# Side-chain recognition between a minibinder and a Hydra protein

A phenylalanine set in a loop distinguished the binding site on the target, ARL14 effector protein-like from Hydra vulgaris. With a nearby tryptophan, it offered a nonpolar surface to the first helix of a 73-residue minibinder.

Target sequence: MANSQKCSIGINLESECHLTTYTSLVGIEPFEDILEYEREIIMWRTGLSIINIKPITCLHHKHVYLKRYTTKLTQCCNPFNTHNKTIKGSLCEINLDTAKYLCSKGKFIVPGEKLCPQCRHKLAMSEESEENKLEMKLTEDNMEK

Starting binder: QEEKDFLRFRMMFAIRQAYKKKKAKGGGSQKELFKARDELSRAFKRYQNKSYEELEKILEKVAKRLIKRIKSQ

A model of the two together, with the target as the first chain:
């Protein structure tokens, strides 16, 4: 039976579940059937919630948010406002853990976005600074004034 | 704390979606989007020590208000 309903990703993002050349929903599967790491990637790229819901995914949105997501990300996302010019060279992809770290620092960055060398250096300095602040705080707690 | 970070992330997604829809119709204020992001971040910092359920209710209320503000642009 053809199913014309949007999958949970399509509902969440108000996005069609089929290519323009197809008129029916294709490849419906429960979200929990997707590999755990891939589920996290999709959640952190779409904002899909799994609380009190058994989400379903279609082949189109699974492909878009797993396989094709990064192919259109051709420039540095500039998370630290390090540069005013668009930078397209020597980009490195942000993995899931790095995206979560940046989110914990208030940035809105999704896994698969790209960083130029300058921004990667700034990220490394940010991580080092956080470690140094913790070490300095522990040292101060142990020192008698 | 990761689930609370994701909760904030989800609320920001909803706010940004409202902005994109308004922008597609020729409206929308990027200044208001940034103000909304800052307000959500402040609410998150203020209440992040609450339980997940309490924080969720607070952030949903804040996000709904911010979305209405963006739609009125």
């Amino acid at each position: 039976m053809a199913n014309s309903q949007k999958c949970s990703i399509g509902i969440n993002l108000e996005s069609e579940c089929h290519l323009t050349t197809y008129t029916s929903l294709v490849g419906i599967e429960p979200f929990e059937d997707i590999l755990e790491y891939e589920r996290e990637i999709i959640m952190w790229r779409t904002g899909l919630s799994i609380i009190n819901i058994k989400p379903i995914t279609c082949l189109h949105h699974k492909h878009v948010y797993l396989k094709r997501y990064t192919t259109k990300l051709t420039q540095c996302c500039n998370p630290f406002n390090t540069h005013n010019k668009t930078i397209k060279g020597s980009l490195c992809e942000i993995n899931l853990d790095t995206a979560k770290y940046l989110c914990s620092k208030g940035k809105f960055i999704v896994p698969g976005e790209k960083l130029c060398p300058q921004c990667r250096h700034k990220l490394a300095m940010s991580e080092e600074s956080e470690e140094n602040k913790l070490e300095m705080k522990l040292t101060e707690d142990n020192m008698e004034k | 704390q990761e689930e609370k970070d994701f909760l904030r992330f989800r609320m920001m997604f909803a706010i940004r979606q409202a902005y994109k829809k308004k922008k597609a119709k020729g409206g929308g204020s990027q200044k208001e989007l940034f103000k909304a992001r800052d307000e959500l971040s402040r609410a998150f910092k203020r209440y992040q020590n609450k339980s997940y359920e309490e924080l969720e209710k607070i952030l949903e209320k804040v996000a709904k208000r911010l979305i209405k503000r963006i739609k009125s642009q």

The structures and binding effects described here were inferred by computation, and none was observed experimentally. Each mutant was made from the best design so far and compared with it.

## E2->K/D5->F

Binder E2 formed a salt bridge with target K100, close to the like-charged E40, while binder D5 lay against target S104. Replacing them with lysine and phenylalanine was predicted to diminish binding. No reliable pose emerged, so repulsion between the lysines remained a conjecture.

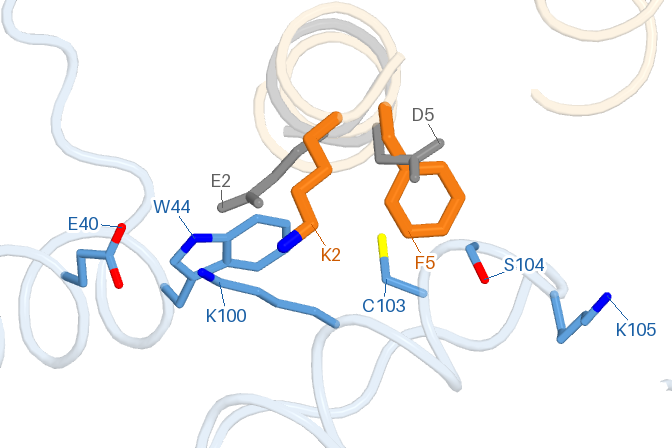
E2->K/D5->F is overlaid on the earlier pose, with old side chains gray, new ones orange, and target residues, including E40, K100 and S104, blue. Each close-up shows one of several predicted models, with close polar atoms joined by dashes; the description keeps to bonds found in a majority of the models.

## Q1->N/D5->Y/F13->L/Q17->R

Of these four binder residues, Q1 had no stable partner, D5 touched target S104, F13 covered target T46 and F108, and Q17 grazed target L13. The mutant greatly outperformed the starting design in silico and was carried forward.

Binder L13 kept the contact with target T46, R17 settled against the target's own L13, Y5 brushed target C103, and N1 stayed free. Unchanged binder residues also gained partners: F6 reached target L48, R10 hydrogen-bonded to the target's G47 backbone, and R16 paired with target E113. Some contacts with target E14, K100 and G106 lapsed. The smaller leucine may have let the helix seat better, although no replacement was tested alone.

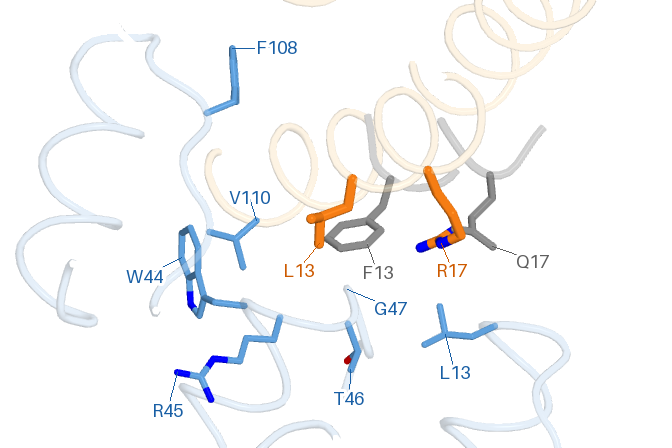
F13->L/Q17->R is shown with target L13, T46 and F108.

## R37->Q/K61->R

Binder R37, on the second helix, rested on target F108, whereas K61, on the third, made no lasting contact. Their replacement by glutamine and arginine was expected to enhance affinity, and both were kept. Binder Q37 still met target F108 and R61 remained unengaged, leaving the gain unexplained by contacts.

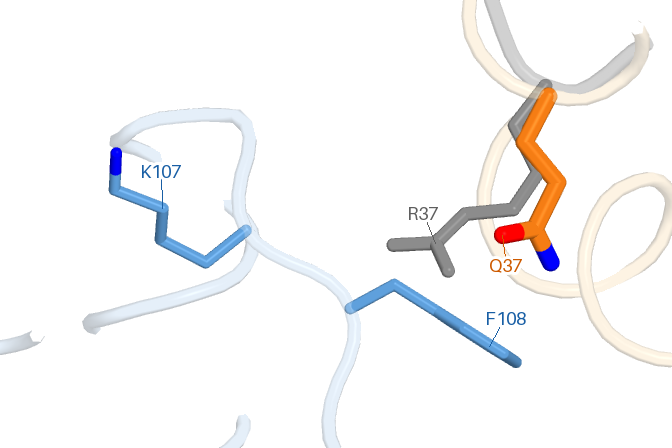
R37->Q appears beside target K107 and F108.

## F34->L/S41->N

Leucine replaced binder F34, which lay against target N81, and asparagine replaced the partnerless S41. This pair was predicted to boost binding, and the mutant became the best design so far.

Binder L34 retained the contact with target N81, while binder N41 and the unchanged Q30 gained hydrogen bonds to the target backbone at G106 and N78, respectively. Side-chain amides suit the unpaired peptide groups of loops, so these bonds plausibly secured the second helix at two points.

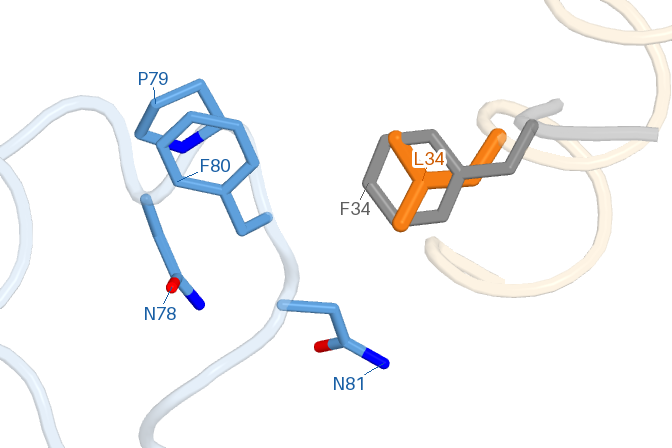
F34->L is shown with target N78, P79, F80 and N81.

## R17->K/Q30->R

Binder R17 leaned on target L13, and Q30 bonded to the target's N78 backbone while touching N81. Introducing lysine and arginine left predicted binding about the same, and neither was adopted. Binder K17 hydrogen-bonded to the target backbone at L13, and R30 did so at C77 and N78, but the extra bonds brought no evident advantage.

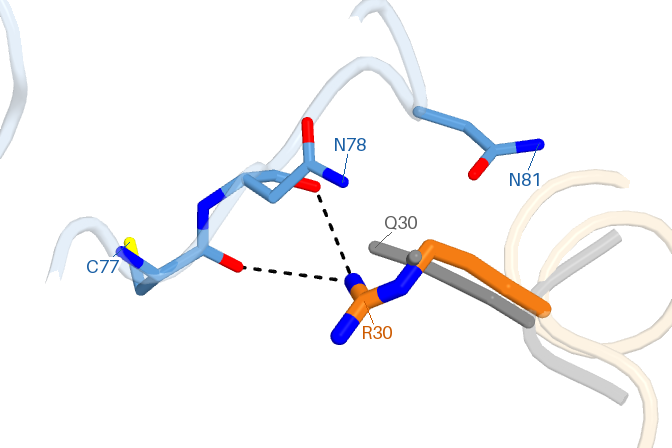
Q30->R is drawn with target C77, N78 and N81.

## F9->M/M12->E/R17->Y/K31->F

Binder F9 nestled among target W44, C103, F108, I109 and V110. Binder M12 and R17 met target F108 and L13, respectively, and K31 skimmed target N81. The four replacements were computed to be strongly unfavorable.

Binder M9 reached only part of the old patch, E12 and F31 found no partner, and several contacts elsewhere disappeared, although Y17 added a hydrogen bond to the target's R45 backbone. Poorer nonpolar coverage, with a carboxylate introduced near target F108, was a likely cause.

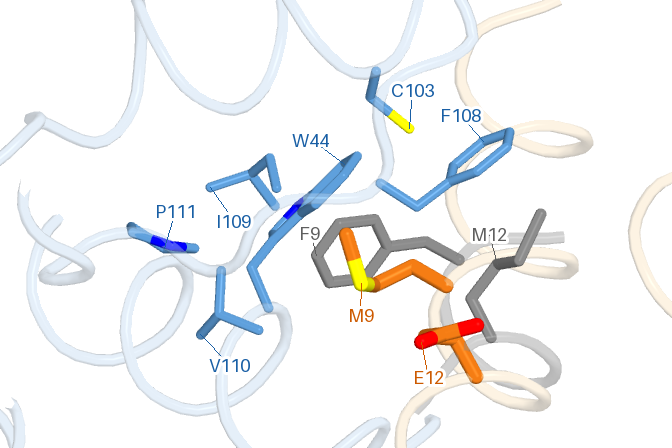
F9->M/M12->E is shown with target W44, C103, F108, I109 and V110.

## R17->V/Q30->E

Valine replaced binder R17 beside target L13, and glutamate replaced Q30 beside target N78 and N81. The mutant underperformed in silico. Binder V17 scarcely reached target L13, E30 disengaged, and F9 lost target I109. Valine was probably too short, and glutamate, unlike glutamine, could not donate a hydrogen bond to a backbone carbonyl.

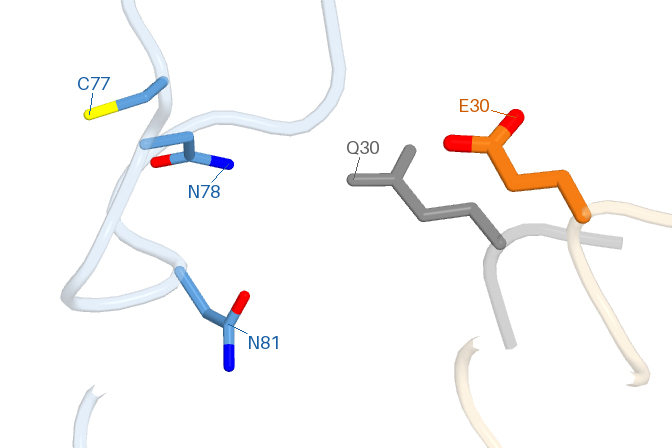
Q30->E appears with target C77, N78 and N81.

## E2->A/Y5->N/R10->Q/Q30->F

Binder E2 paired with target K100, Y5 rested on target S104, R10 engaged target G47 and S49, and Q30 held target N78 and N81. Replacing all four was computed to be roughly neutral, so the best design so far stood.

The salt bridge vanished, but binder N5 touched target C103 and S104, Q10 preserved the hydrogen bond to target G47, and F30 lay across target N78 and N81. This suggested that hydrogen bonding mattered more than charge at position 10, and that packing could stand in for it at position 30.

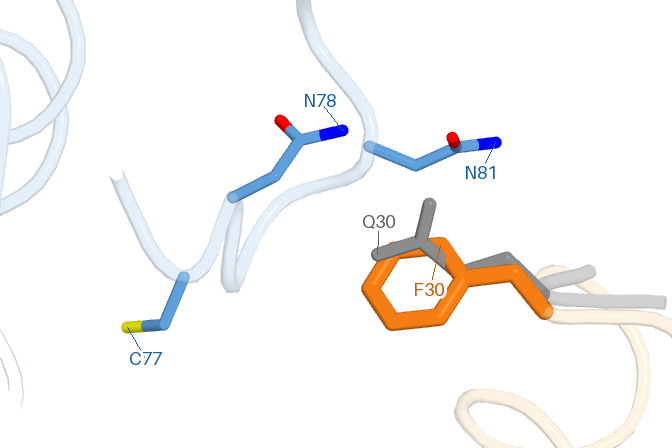
Q30->F is shown beside target C77, N78 and N81.

## L13->M/Q30->T

Binder L13, by now touching both target T46 and F108, became methionine, while Q30, the partner of target N78 and N81, became threonine. Affinity was expected to be sharply reduced.

Binder M13 exchanged target T46 for G47, and T30 lost the loop. Binder F6 also left target G47 and L48, and N41 lost its bond to target G106. Such scattered losses suggested that both helices sat less well.

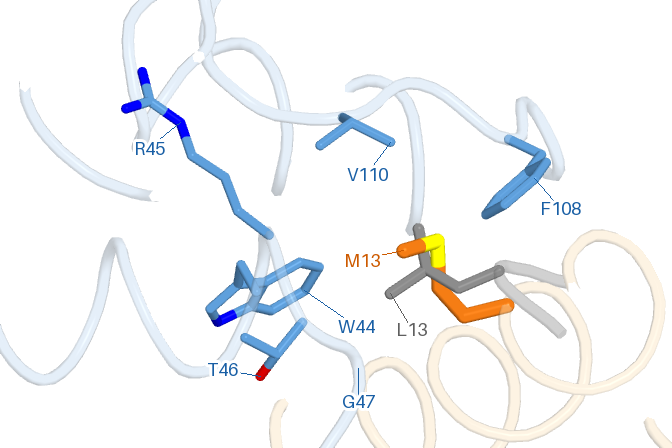
L13->M is drawn with target T46, G47 and F108.

## E2->L/L13->R

Leucine replaced binder E2, the partner of target K100, and arginine replaced binder L13 against target T46 and F108. The mutant underperformed badly in silico and could not be placed with confidence. Since losing the salt bridge had been tolerated before, forcing a long, charged side chain into the leucine's place seemed the likelier problem.

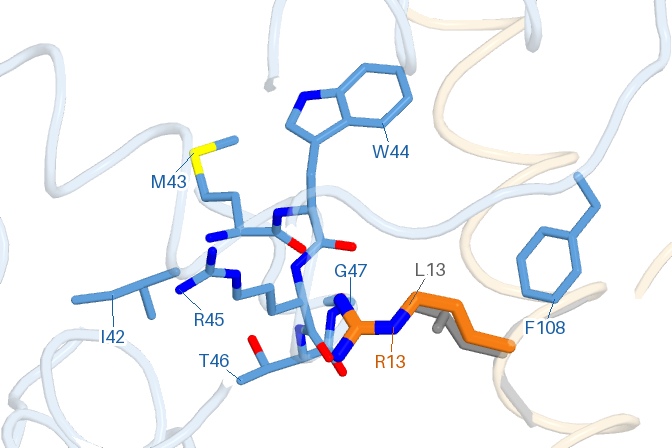
L13->R is overlaid on the earlier pose near target T46, G47 and F108.

## M12->L/R16->T

Binder M12 and R16 both lay on target F108, with R16 also bridging to target E113. Changing them to leucine and threonine was expected to hurt. Both new side chains still touched the ring, which pointed to the missing salt bridge as a possible cost.

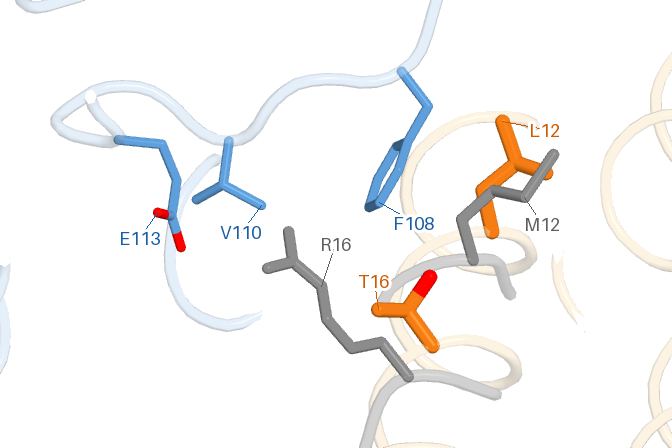
M12->L/R16->T is shown with target F108, V110 and E113.

## F9->T/R16->K

Threonine replaced binder F9 in the patch around target W44 and F108, and lysine replaced R16 beside target F108 and E113. Predicted binding hardly changed, and the mutant was not retained.

The pose shifted, however. Binder T9 met target T46 and G47, K16 had no stable partner, E2 and Y5 moved onto target W44, and E3 reached target I51. These new contacts may have offset the losses, so the result said little about threonine in the earlier pose.

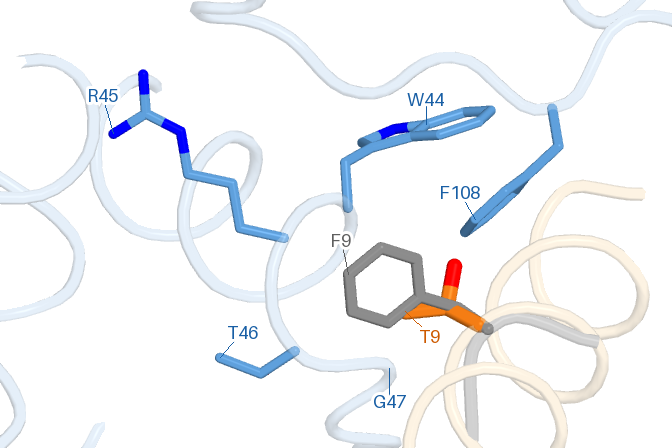
F9->T is shown near target W44, T46, G47 and F108, with the old binder overlaid on the new pose.

## E2->A/E3->A/F9->H/K25->R

Binder E2 paired with target K100 and F9 occupied the nonpolar patch, while E3 and K25 had no regular partners. Together, their replacements were predicted to diminish binding.

Binder H9 hydrogen-bonded to the target's W44 backbone but gave up target C103 and I109. The other new residues made no lasting contacts, and binder Q30 lost its backbone bond. A smaller, more polar ring probably suited this patch less well.

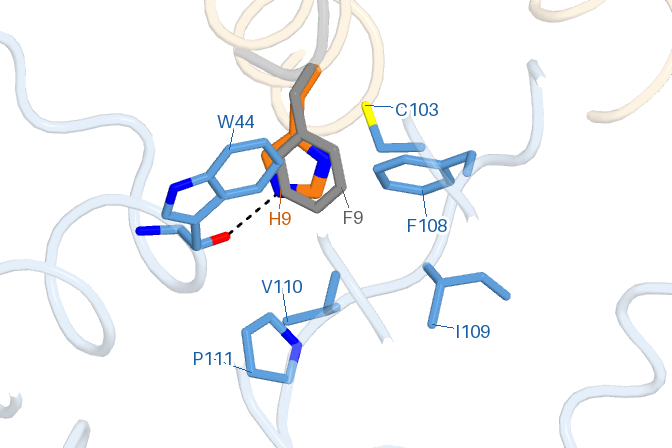
F9->H appears among target W44, C103, F108, I109 and V110.

## E2->D/R10->M

Binder E2, paired with target K100, was shortened to aspartate, and R10, bonded to the target's G47 backbone, became methionine. The combination was computed to be unfavorable. Binder D2 lost the salt bridge, and M10 lay on target G47 and S49 without a hydrogen bond. Given the earlier tolerance of E2->A with R10->Q, that missing hydrogen bond was the more plausible cause.

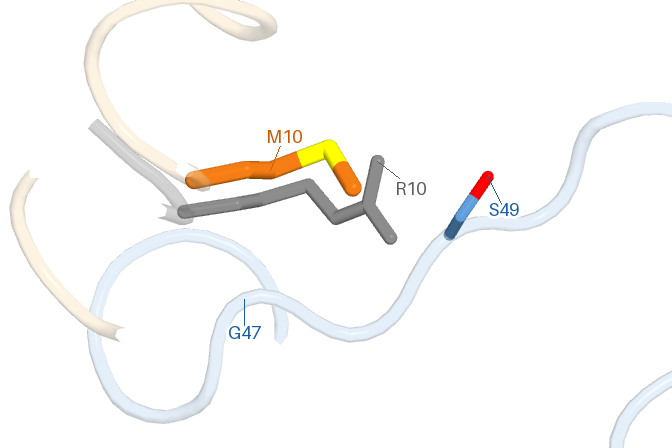
R10->M is drawn beside target G47 and S49.

## R10->E/M12->S/Q30->S/K31->H

Binder R10 and Q30 bonded to the target backbone at G47 and N78, M12 covered target F108, and K31 brushed target N81. Replacing the four was expected to hurt severely. No dependable pose was obtained, although the loss of two long hydrogen-bond donors and a nonpolar side chain could have loosened both helices.

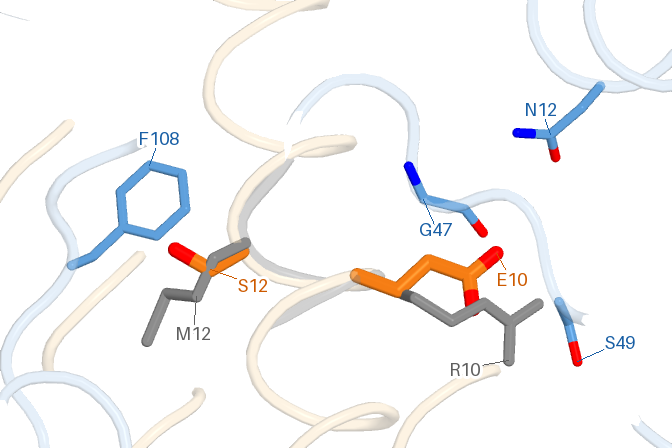
R10->E/M12->S is overlaid on the earlier pose with target G47, S49 and F108.

## R10->L/R16->K

Two binder arginines were replaced: R10, at target G47 and S49, and R16, at target F108 and E113. Binding was predicted to diminish greatly, and the binder's placement became uncertain. Leucine could not supply a side-chain hydrogen bond, a possible reason, but the lysine may have contributed, having been tolerated only in a shifted pose.

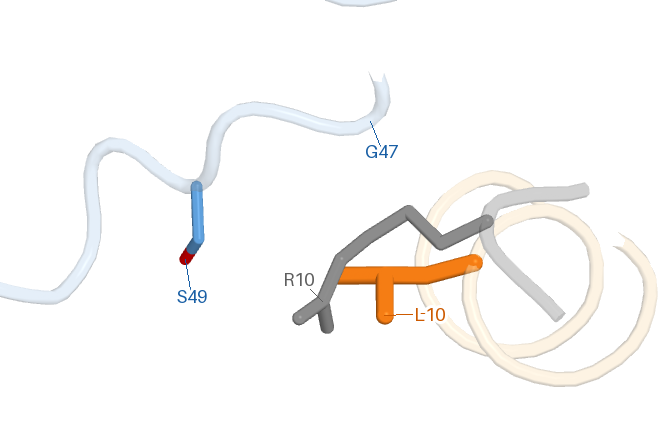
R10->L is shown with target G47 and S49.

## R16->Y/K31->T/L34->F/Q37->K

Binder R16 engaged target F108 and E113, and L34 rested on target N81. Binder K31 and Q37 only grazed target N81 and F108, respectively. This mutant was expected to reduce affinity.

Binder Y16 made faint contact with target C77 and E113, T31 and F34 had no stable partners, and K37 remained marginal. Losing the arginine's combination of packing and charge may have mattered, as may the lost contact with target N81.

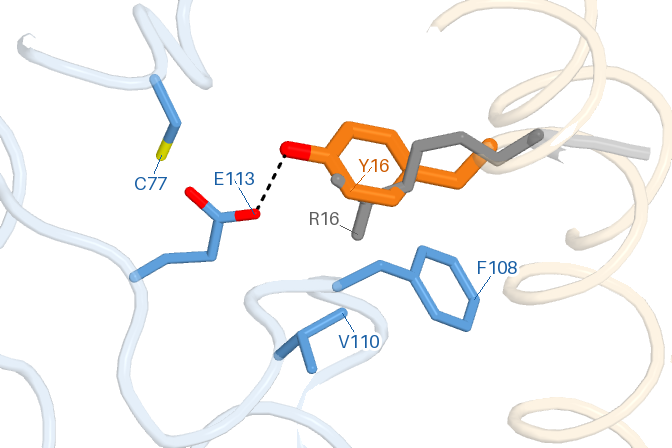
R16->Y appears with target C77, F108 and E113.

## E2->A/Q30->R

Alanine replaced binder E2 opposite target K100, and arginine replaced Q30 at target N78 and N81. The mutant performed about equally in silico and was set aside. Binder A2 lost the salt bridge, while R30 bonded to the target backbone at C77 and N78. Either both effects were small or they cancelled.

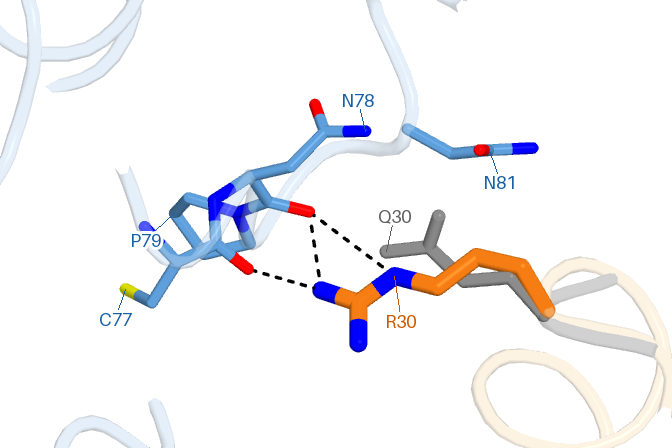
Q30->R is drawn with target C77, N78, P79 and N81.

## Q30->R/Q37->F

Binder Q30, at target N78 and N81, became arginine, and Q37, at the edge of target F108, became phenylalanine. The pair was expected neither to help nor to hurt, and was not kept. Binder R30 again bonded to target C77 and N78, and F37 settled on target F108. The contacts did not explain why no benefit followed.

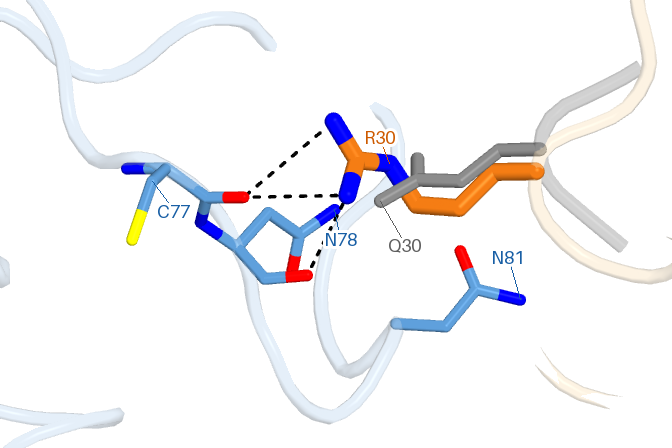
Q30->R is shown beside target C77, N78 and N81.

## The resulting design and the target's preferences

The best design overall came from the fourth mutant and carried Q1->N/D5->Y/F13->L/Q17->R/F34->L/R37->Q/S41->N/K61->R. It far outperformed the starting binder in silico, with a confidently predicted interface.

Final binder: NEEKYFLRFRMMLAIRRAYKKKKAKGGGSQKELLKAQDELNRAFKRYQNKSYEELEKILERVAKRLIKRIKSQ

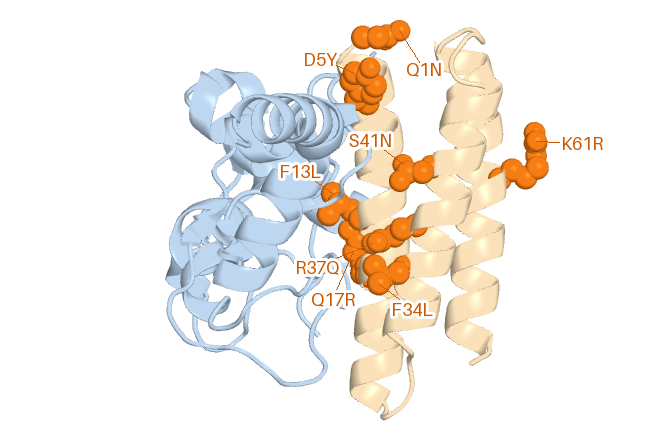
The final complex is shown with the target pale blue, the binder pale orange, and side chains that differ from the start as orange spheres.

The predictions favored a nonpolar face on the binder's first helix, with F6, F9, M12 and L13 covering the target surface around W44, T46 and F108. Around it, they favored a hydrogen-bond donor, arginine or glutamine, at binder position 10 for the target's G47 backbone, arginine at 16 for target F108 and E113, and a long side chain at 17 for target L13.

On the second helix, the preferred design placed leucine at 34 against target N81 and asparagine at 41 beside the target's G106 backbone. Position 30 accepted glutamine, arginine or phenylalanine, all of which reached target N78 and N81. The salt bridge from binder E2 appeared dispensable.

The predictions argued against glutamate or nonpolar side chains at binder position 10, acidic or small polar ones at 12 and 30, and methionine or arginine at 13. Departures from F9 or R16 were tolerated only with a shift in pose. Because every mutant combined several replacements, each of these preferences remained an inference.